The target is Tim50, a mitochondrial import inner membrane translocase subunit from Dictyostelium discoideum: PGGKKYTLVIDIDALTEITKTSKYPTLYKRAGLDFFLDHLRKDYEIYLYFNGNIPQNKYEQLQFKIDTNGKYFTGLLYPETGIKERNQFSKKIEMLDRDPSKVIFIDAASPYDHPNVINIGKFKSNSKDKLLIELLPVLESF

The starting antibody Fv, with heavy (HC) and light (LC) chains each numbered sequentially: VH: EVQLVESGGGLVQPGGSLRLSCAASGFTFSSYNMNWVRQAPGKGLEWVSYISSSGSYIYYADSVKGRFTISRDNAKNSLSLQMNSLRDEDTAVYYCARETVEYDSYGMDVWGQGTTVTVSS VL: DIQMTQSPSSVSASVGDRVTITCRASQGISSWLAWYQQKPGKAPKFLIYAASSLQSGVPSRFSGSGSGTDFTLTISSLQPEDFATYYCQQANSFPYTFGGGTKVEIK

The two are predicted to dock like this:
């Protein structure tokens, strides 16, 4: 699916933070998130990656909060039960049946060092950083 | 009052089938993930199956995969478990259980009274 | 699958005693652990979520702690109504799994 365009896999922690500063936890979107995803979906297949810090039963709820109309994400990726974390990423890429050289990861914090991994740090909701917007020209140059 | 009521349990021979139902009332059923959990006589709790609020994500314990089918009808506020190819080890009290919707509050906060399934040879 | 090992399997204690129950996960589950109380003939009752957060209406003598793989449930001053079996459950990933249970008996 997607044919000749690149695939983007984005760690949810690079896009959002769930803060517990109120009685009810709140999901905050990183600055420019909707603009970022809306621009990239035209040329990229976009997968939302759940890194194992979020229980599996919350995936549907979180996807809906980020992508209410179902227009950004091609699908979800998450660790399989019983598989070591560092190997789960490679297995998910193989399951996508995609050329690995055309898969780009946007990662929040990872010991995995790979030429197609861009680490932009974990989003903190009290930050006003513009890292997603600054990344757009890099991703659009491919 | 928030309530879950199971029904459909009974005595069945090995290889037979039963369909369990769980009627929900007192809350917005379509907003909640749901589970089936069972407890064999004198034994602990065993998770059986999960269905997300929309029905889009479904998971099963390995012991029931391929034999049991969880489903929900959000218009009728009902959860179902179709149980086929029943075995002696499926004998248990079956509970339906609601998951909390709060992001960092995960667990089964409302349980039914249970319905008993007995599979005897 | 994540195996949950719960200990002890049973404990006898007097009213007023402090009771501690442990639960160990076979791999890291962060803080995604719940505790339940079950009295004979009744459905389980939700006590604690996120390893340490008390469900509404649960007495303050109950507390939970831990993260990663090692978790505890503590009853600071045992009351007669606390006679029950207690279960931990990981909610990190499917399949959900329960500990084997701890029966608390009042001496």
């Amino acid at each position: 699916p997607g044919g000749k365009k690149y695939t983007l896999v984005i760690d949810i922690d690079a896009l959002t933070e769930i803060t517990k500063t109120s009685k009810y936890p709140t999901l905050y979107k990183r600055a420019g998130l909707d603009f970022f995803l809306d621009h990239l979906r035209k040329d990229y297949e976009i997968y939302l990656y759940f890194n194992g810090n979020i229980p599996q039963n919350k995936y549907e709820q979180l996807q809906f909060k980020i992508d209410t109309n179902g227009k950004y994400f091609t699908g979800l990726l998450y660790p399989e039960t019983g598989i070591k974390e560092r190997n789960q990423f490679s297995k998910k890429i193989e399951m996508l049946d995609r050329d690995p050289s055309k898969v780009i990861f946007i990662d929040a914090a990872s010991p995995y060092d790979h030429p197609n991994v861009i680490n932009i740090g974990k989003f903190k909701s009290n930050s006003k950083d513009k890292l997603l917007i600054e990344l757009l020209p890099v991703l659009e140059s491919f | 009052e928030v309530q879950l009521v199971e029904s459909g349990g009974g005595l069945v021979q090995p290889g037979g089938s039963l369909r369990l139902s769980c009627a929900a009332s007192g809350f917005t059923f379509s907003s909640y993930n749901m589970n089936w959990v069972r407890q064999a006589p004198g034994k602990g709790l065993e998770w059986v199956s999960y269905i997300s609020s929309s029905g889009s994500y479904i998971y099963y314990a390995d012991s029931v995969k391929g034999r049991f089918t969880i489903s929900r009808d959000n218009a009728k506020n009902s959860l179902s478990l179709q149980m086929n190819s029943l075995r002696d080890e499926d004998t248990a009290v079956y509970y339906c259980a609601r998951e909390t919707v709060e992001y960092d509050s995960y667990g089964m906060d409302v349980w039914g009274q249970g319905t008993t399934v007995t599979v005897s040879s | 699958d994540i195996q949950m090992t719960q200990s002890p399997s049973s404990v006898s204690a007097s009213v007023g005693d402090r009771v501690t129950i442990t639960c160990r996960a076979s791999q890291g589950i962060s803080s995604w652990l719940a505790w339940y109380q079950q009295k004979p003939g009744k459905a389980p009752k939700f006590l604690i979520y996120a390893a340490s957060s008390l469900q509404s209406g649960v007495p303050s003598r109950f507390s939970g702690s831990g993260s990663g793989t090692d978790f505890t449930l503590t009853i600071s001053s045992l009351q007669p109504e606390d006679f029950a079996t207690y279960y931990c459950q990981q909610a990190n990933s499917f399949p959900y799994t329960f500990g084997g249970g701890t029966k608390v008996e009042i001496k």

All structures and outcomes here are predictions, untested by experiment.

Q: The starting design has no reliable pose to read contacts from. What does HC Asn33Ser + Tyr103Phe do?

A: The calculation rates it just as poorly. Shortening one side chain and removing a hydroxyl from another leaves the pose uncertain.

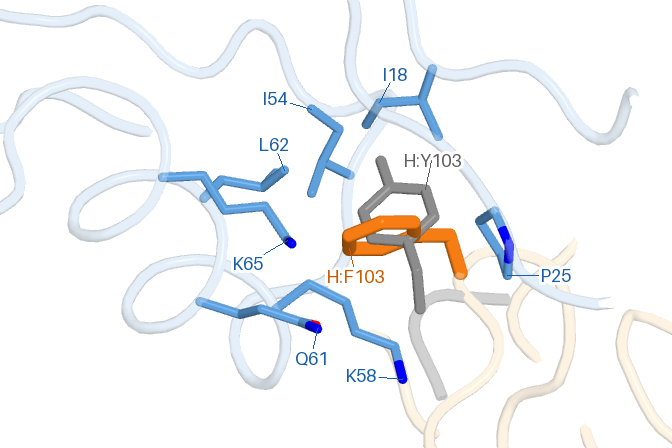
HC Tyr103Phe, old side chain gray and new orange, with target residues including Ile18, Pro25 and Lys58 in blue. The close-ups each come from a single predicted structure, whose polar contacts are dashed; only those that persist from model to model count as bonds in the text.

Q: What about HC Asn33Ser + LC Ala50Asp, again from the start?

A: The prediction is equally weak, with no settled pose despite the added charge in CDR-L2.

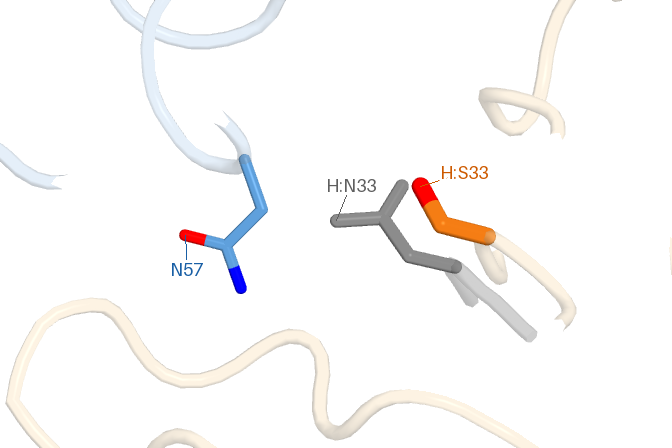
HC Asn33Ser with target Asn57.

Q: And HC Asn33Tyr + LC Ser31Asp, which adds a ring and an acid?

A: Predicted affinity is unchanged and the pose still unclear. The start remains the running best.

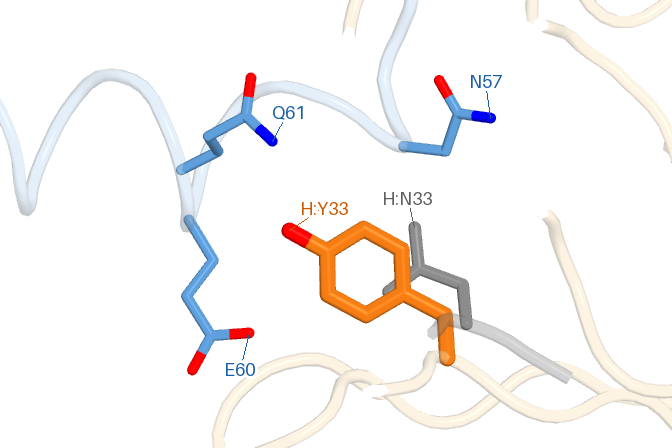
HC Asn33Tyr with target Asn57, Glu60 and Gln61.

Q: How does the start respond to HC Asn33Ser + HC Tyr50Trp + LC Asn92His?

A: The modelled interface improves, making this the running best. A pose emerges in which HC Trp50 rests against target Asn57, while LC His92 hydrogen-bonds to the backbone of target Gly52 and pairs backbones with target Gln56. HC Ser33 makes no consistent contact. The two rings may help seat the antibody, but no mutation can be credited alone.

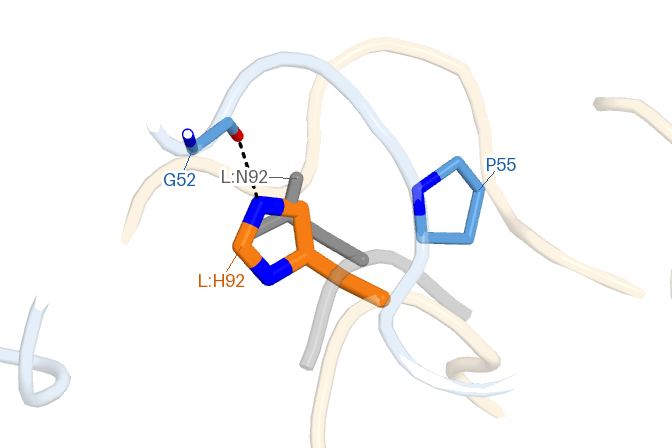
LC Asn92His with target Gly52 and Pro55.

Q: LC Ser30, in CDR-L1, has no stable target partner. What follows from LC Ser30Arg?

A: It is slightly disfavored by the calculation and is dropped. The pose becomes unreliable, so contacts offer no explanation.

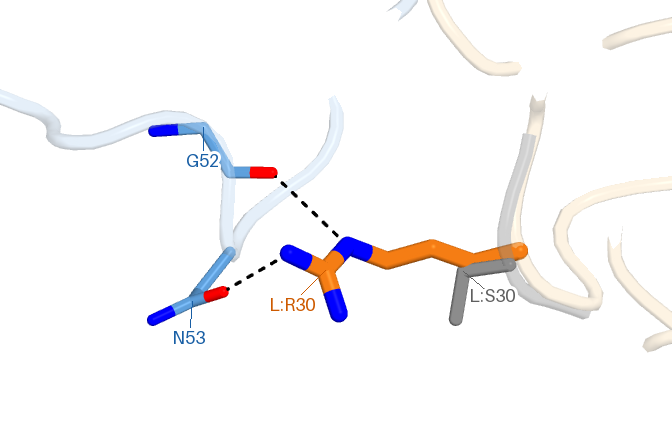
LC Ser30Arg with target Gly52 and Asn53.

Q: HC Trp50 touches target Asn57, LC His92 holds target Gly52 and Gln56, and LC Ser30 is free. How does HC Trp50Tyr + LC Ser30Tyr + LC His92Asn fare?

A: Predicted affinity decreases, and the running best stands. No dependable pose remains, perhaps because two contacting residues revert together.

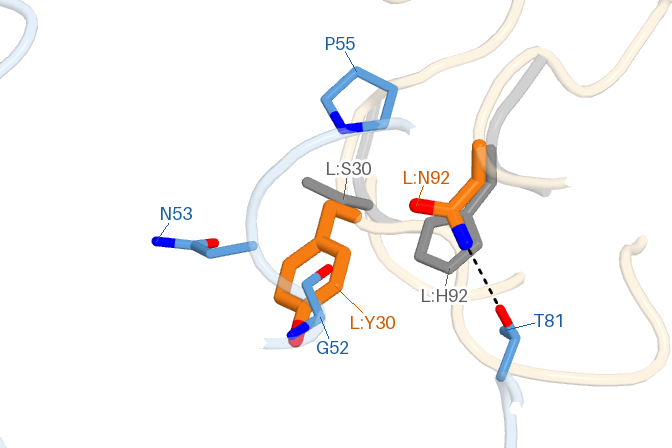
LC His92Asn + Ser30Tyr with target Gly52, Asn53, Pro55 and Thr81.

Q: In CDR-L3, LC Ala91 hydrogen-bonds through its backbone to target Asn57. What happens with LC Ala91Tyr?

A: The calculation favors it, and it is carried forward. The tyrosine lies against target Pro55, although HC Tyr59 stops packing against target Gln56. Aromatic faces suit proline's nonpolar ring, which probably explains the gain.

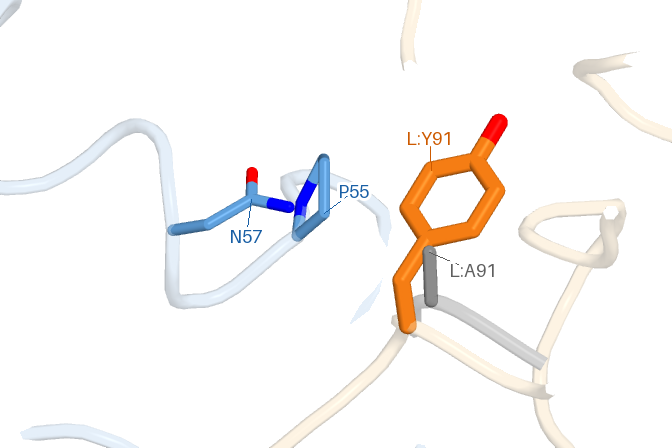
LC Ala91Tyr with target Pro55 and Asn57.

Q: HC Trp50Tyr + LC Tyr91Ala + LC His92Tyr replaces partners of target Asn57, Pro55, Gly52 and Gln56. What is the net effect?

A: Predicted affinity stays about level, so the running best is retained. In a shifted pose, HC Tyr50 hydrogen-bonds to target Lys58 and LC Ala91 regains its backbone bond. LC Tyr92 packs against target Pro55, Gln56 and Gly82, pairs backbones with target Gln56 and Asn57, and hydrogen-bonds to target Tyr59. Its ring may substitute for the one removed next door.

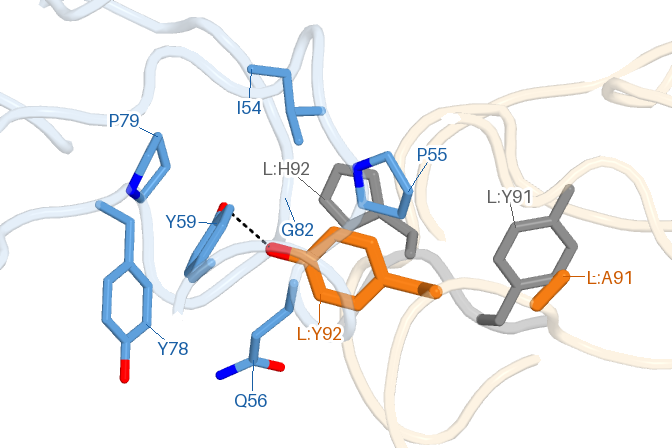
LC His92Tyr + Tyr91Ala with target residues including Pro55, Gln56 and Tyr59.

Q: In CDR-H3, HC Val101 makes a backbone hydrogen bond to target Gln61. What if it changes along with the rings on target Asn57 and Pro55, in HC Trp50Tyr + HC Val101Trp + LC Tyr91Ala?

A: The modelled interface deteriorates sharply, and the variant is discarded with no clear pose. This time no LC Tyr92 can compensate, and tryptophan may be too bulky at HC 101, but these causes cannot be separated.

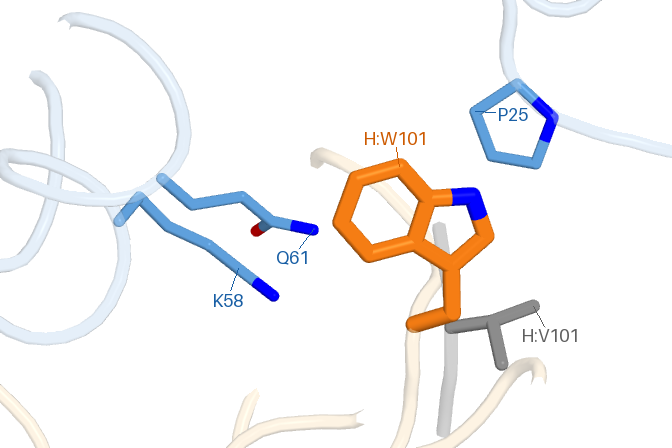
HC Val101Trp, with the old binder overlaid on the new pose, beside target Pro25, Lys58 and Gln61.

Q: LC Ser30 still lacks a steady contact. What does LC Ser30Tyr do alone?

A: Predicted affinity increases, and the mutation is kept. The ring covers target Gly52 and Asn53, while HC Tyr57 loses target Leu76. Glycine leaves backbone accessible, which may suit a flat ring better than small serine or flexible, charged arginine. The earlier setback involving this mutation therefore probably reflects its context.

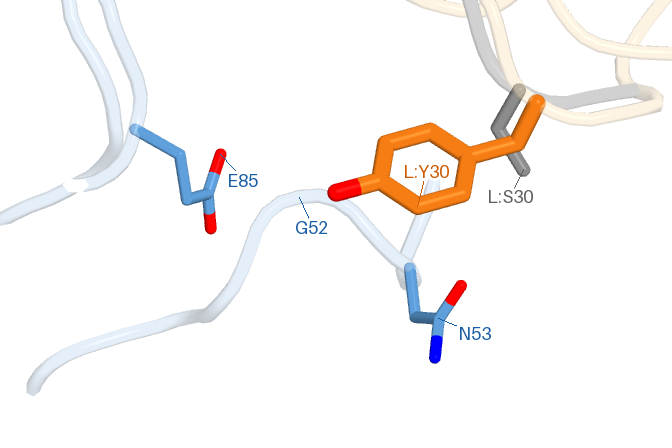
LC Ser30Tyr with target Gly52, Asn53 and Glu85.

Q: LC Ser93 only grazes target Gln56 and Thr81. How does LC Ser93Arg compare?

A: It is favored by the calculation and joins the running best. Arginine lies against target Gln56 and Tyr78, suggesting that reach matters more than charge here. HC Tyr57 also recovers target Leu76, and HC Val101 gains a backbone bond to target Lys58.

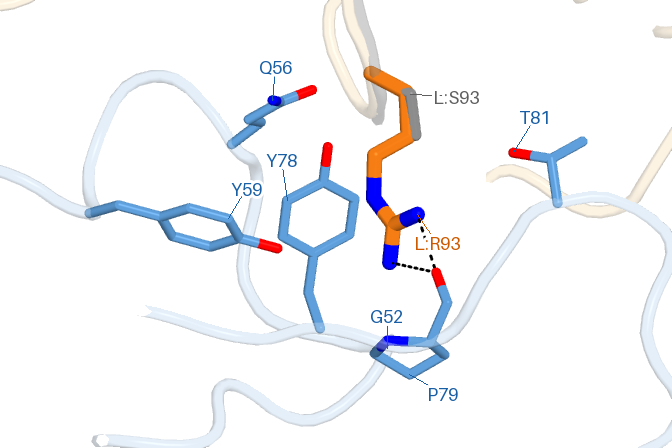
LC Ser93Arg with target residues including Gln56, Tyr78 and Thr81.

Q: In CDR-H2, HC Ser53 brushes target Glu60. What comes of HC Ser53Tyr?

A: The modelled interface is about as good as before, and serine stays. The ring meets target Glu60 and Gln61, and CDR-H3 gains contacts, but HC Glu99 and Val101 lose their bonds to target Asn57 and Lys58. Gains and losses seem to cancel.

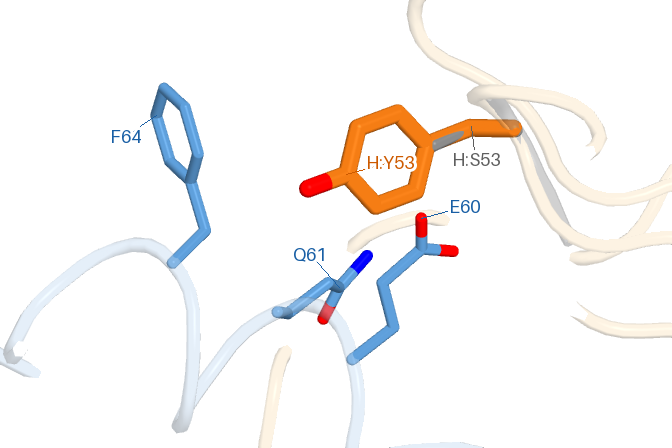
HC Ser53Tyr with target Glu60, Gln61 and Phe64.

Q: HC Tyr103 sits against target Ile18 and Pro25. Where does HC Tyr103Trp lead?

A: Predicted affinity hardly moves, so tyrosine remains. Tryptophan keeps both partners and adds target Ile54, Pro55, Lys58 and Leu62. Hydrogen bonds lost by HC Glu99, HC Val101 and LC Trp32 may offset the broader packing.

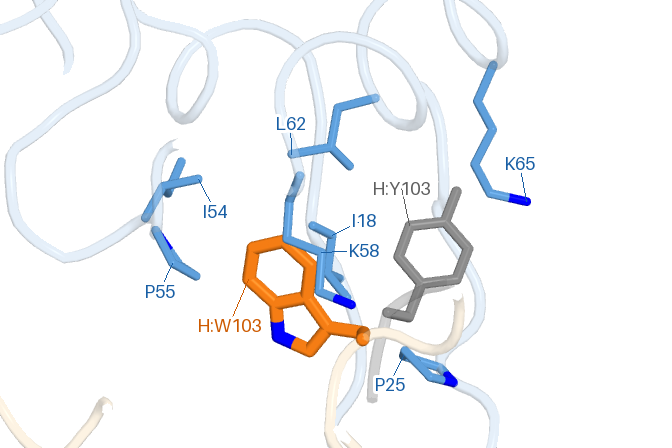
HC Tyr103Trp with target residues including Ile18, Pro25, Ile54 and Leu62.

Q: HC Val101 has its backbone bond to target Lys58, and HC Asp104 just reaches target Lys23. What about HC Val101Leu + Asp104Met?

A: The modelled interface deteriorates, and neither is kept. Leucine contacts target Tyr24 and methionine target Lys20, but hydrogen bonds to target Asn53, Asn57 and Lys58 disappear. Losing these, or an acid near two lysines, may outweigh the nonpolar gains.

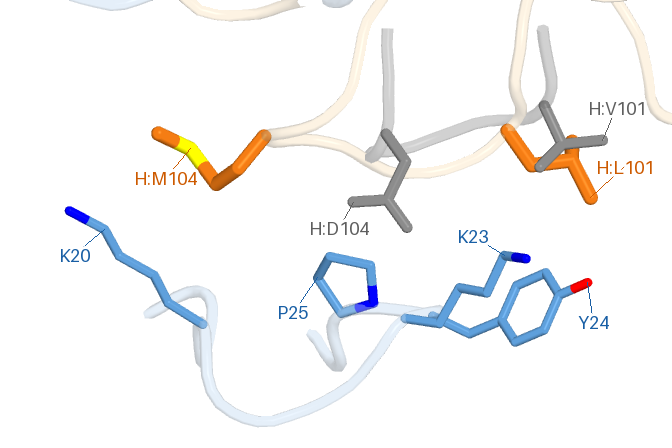
HC Val101Leu + Asp104Met with target Lys20, Lys23, Tyr24 and Pro25.

Q: HC Glu102 skims target Tyr24 and Lys58, while LC His92 bonds to target Gly52 and Gln56. How does HC Glu102Asp + LC His92Asn do?

A: The calculation has no clear preference, leaving the running best in place. The pose moves: HC Asp102 makes a backbone bond to target Lys58 and touches target Gln61, and LC Asn92 bonds to target Gln56 and Asn57. HC Trp50 leaves target Asn57, and HC Ser52 and Ser54 release target Glu60, apparently an even trade.

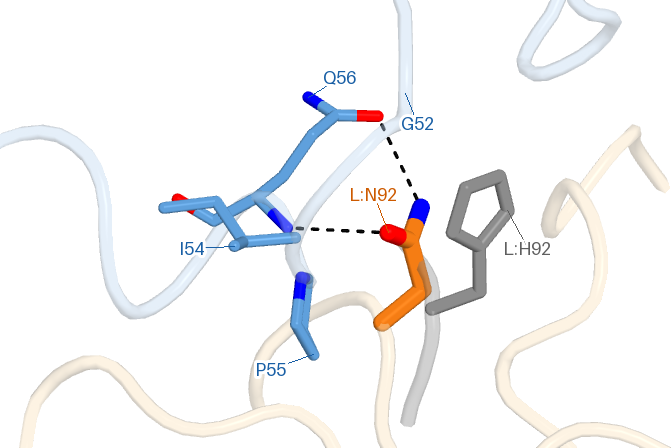
LC His92Asn with target Gly52, Ile54, Pro55 and Gln56.

The overall best, predicted to be far better than the start and modelled with moderate confidence, carries HC Asn33Ser + Tyr50Trp and LC Ser30Tyr + Ala91Tyr + Asn92His + Ser93Arg: VH: EVQLVESGGGLVQPGGSLRLSCAASGFTFSSYSMNWVRQAPGKGLEWVSWISSSGSYIYYADSVKGRFTISRDNAKNSLSLQMNSLRDEDTAVYYCARETVEYDSYGMDVWGQGTTVTVSS VL: DIQMTQSPSSVSASVGDRVTITCRASQGIYSWLAWYQQKPGKAPKFLIYAASSLQSGVPSRFSGSGSGTDFTLTISSLQPEDFATYYCQQYHRFPYTFGGGTKVEIK

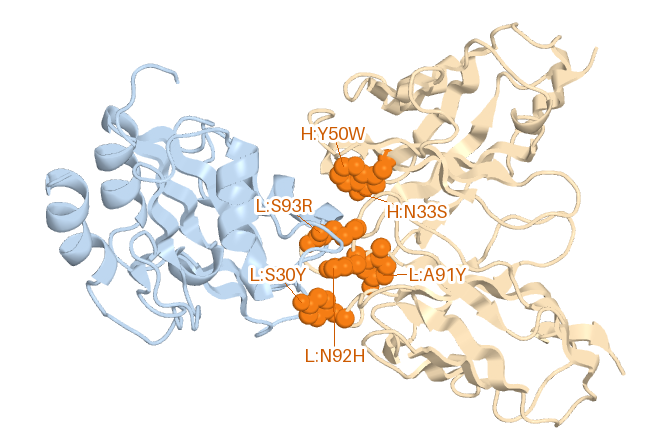
The final complex, target pale blue and binder pale orange, with mutated side chains as orange spheres.

The predictions favor a binder that grips the target from Gly52 to Glu60. The clearest preferences are tyrosine at LC 30 over target Gly52 and Asn53, a long arginine at LC 93 against target Gln56 and Tyr78, and tyrosine at LC 91, which meets target Pro55 when introduced. HC Trp50 packs against target Asn57 and LC His92 bonds to the target backbone, though other combinations do about as well in shifted poses. Support comes from hydrogen-bonding HC Ser52 and Ser54 at target Glu60, HC Glu99 and LC Tyr96 at target Asn57, and an aromatic HC 103 on target Ile18 and Pro25.

The predictions lean slightly against arginine at LC 30, and more firmly against the combinations that enlarge HC Val101 or revert HC 50 and LC 92 together. Extra packing that costs existing hydrogen bonds brings no predicted gain in the HC variants tried.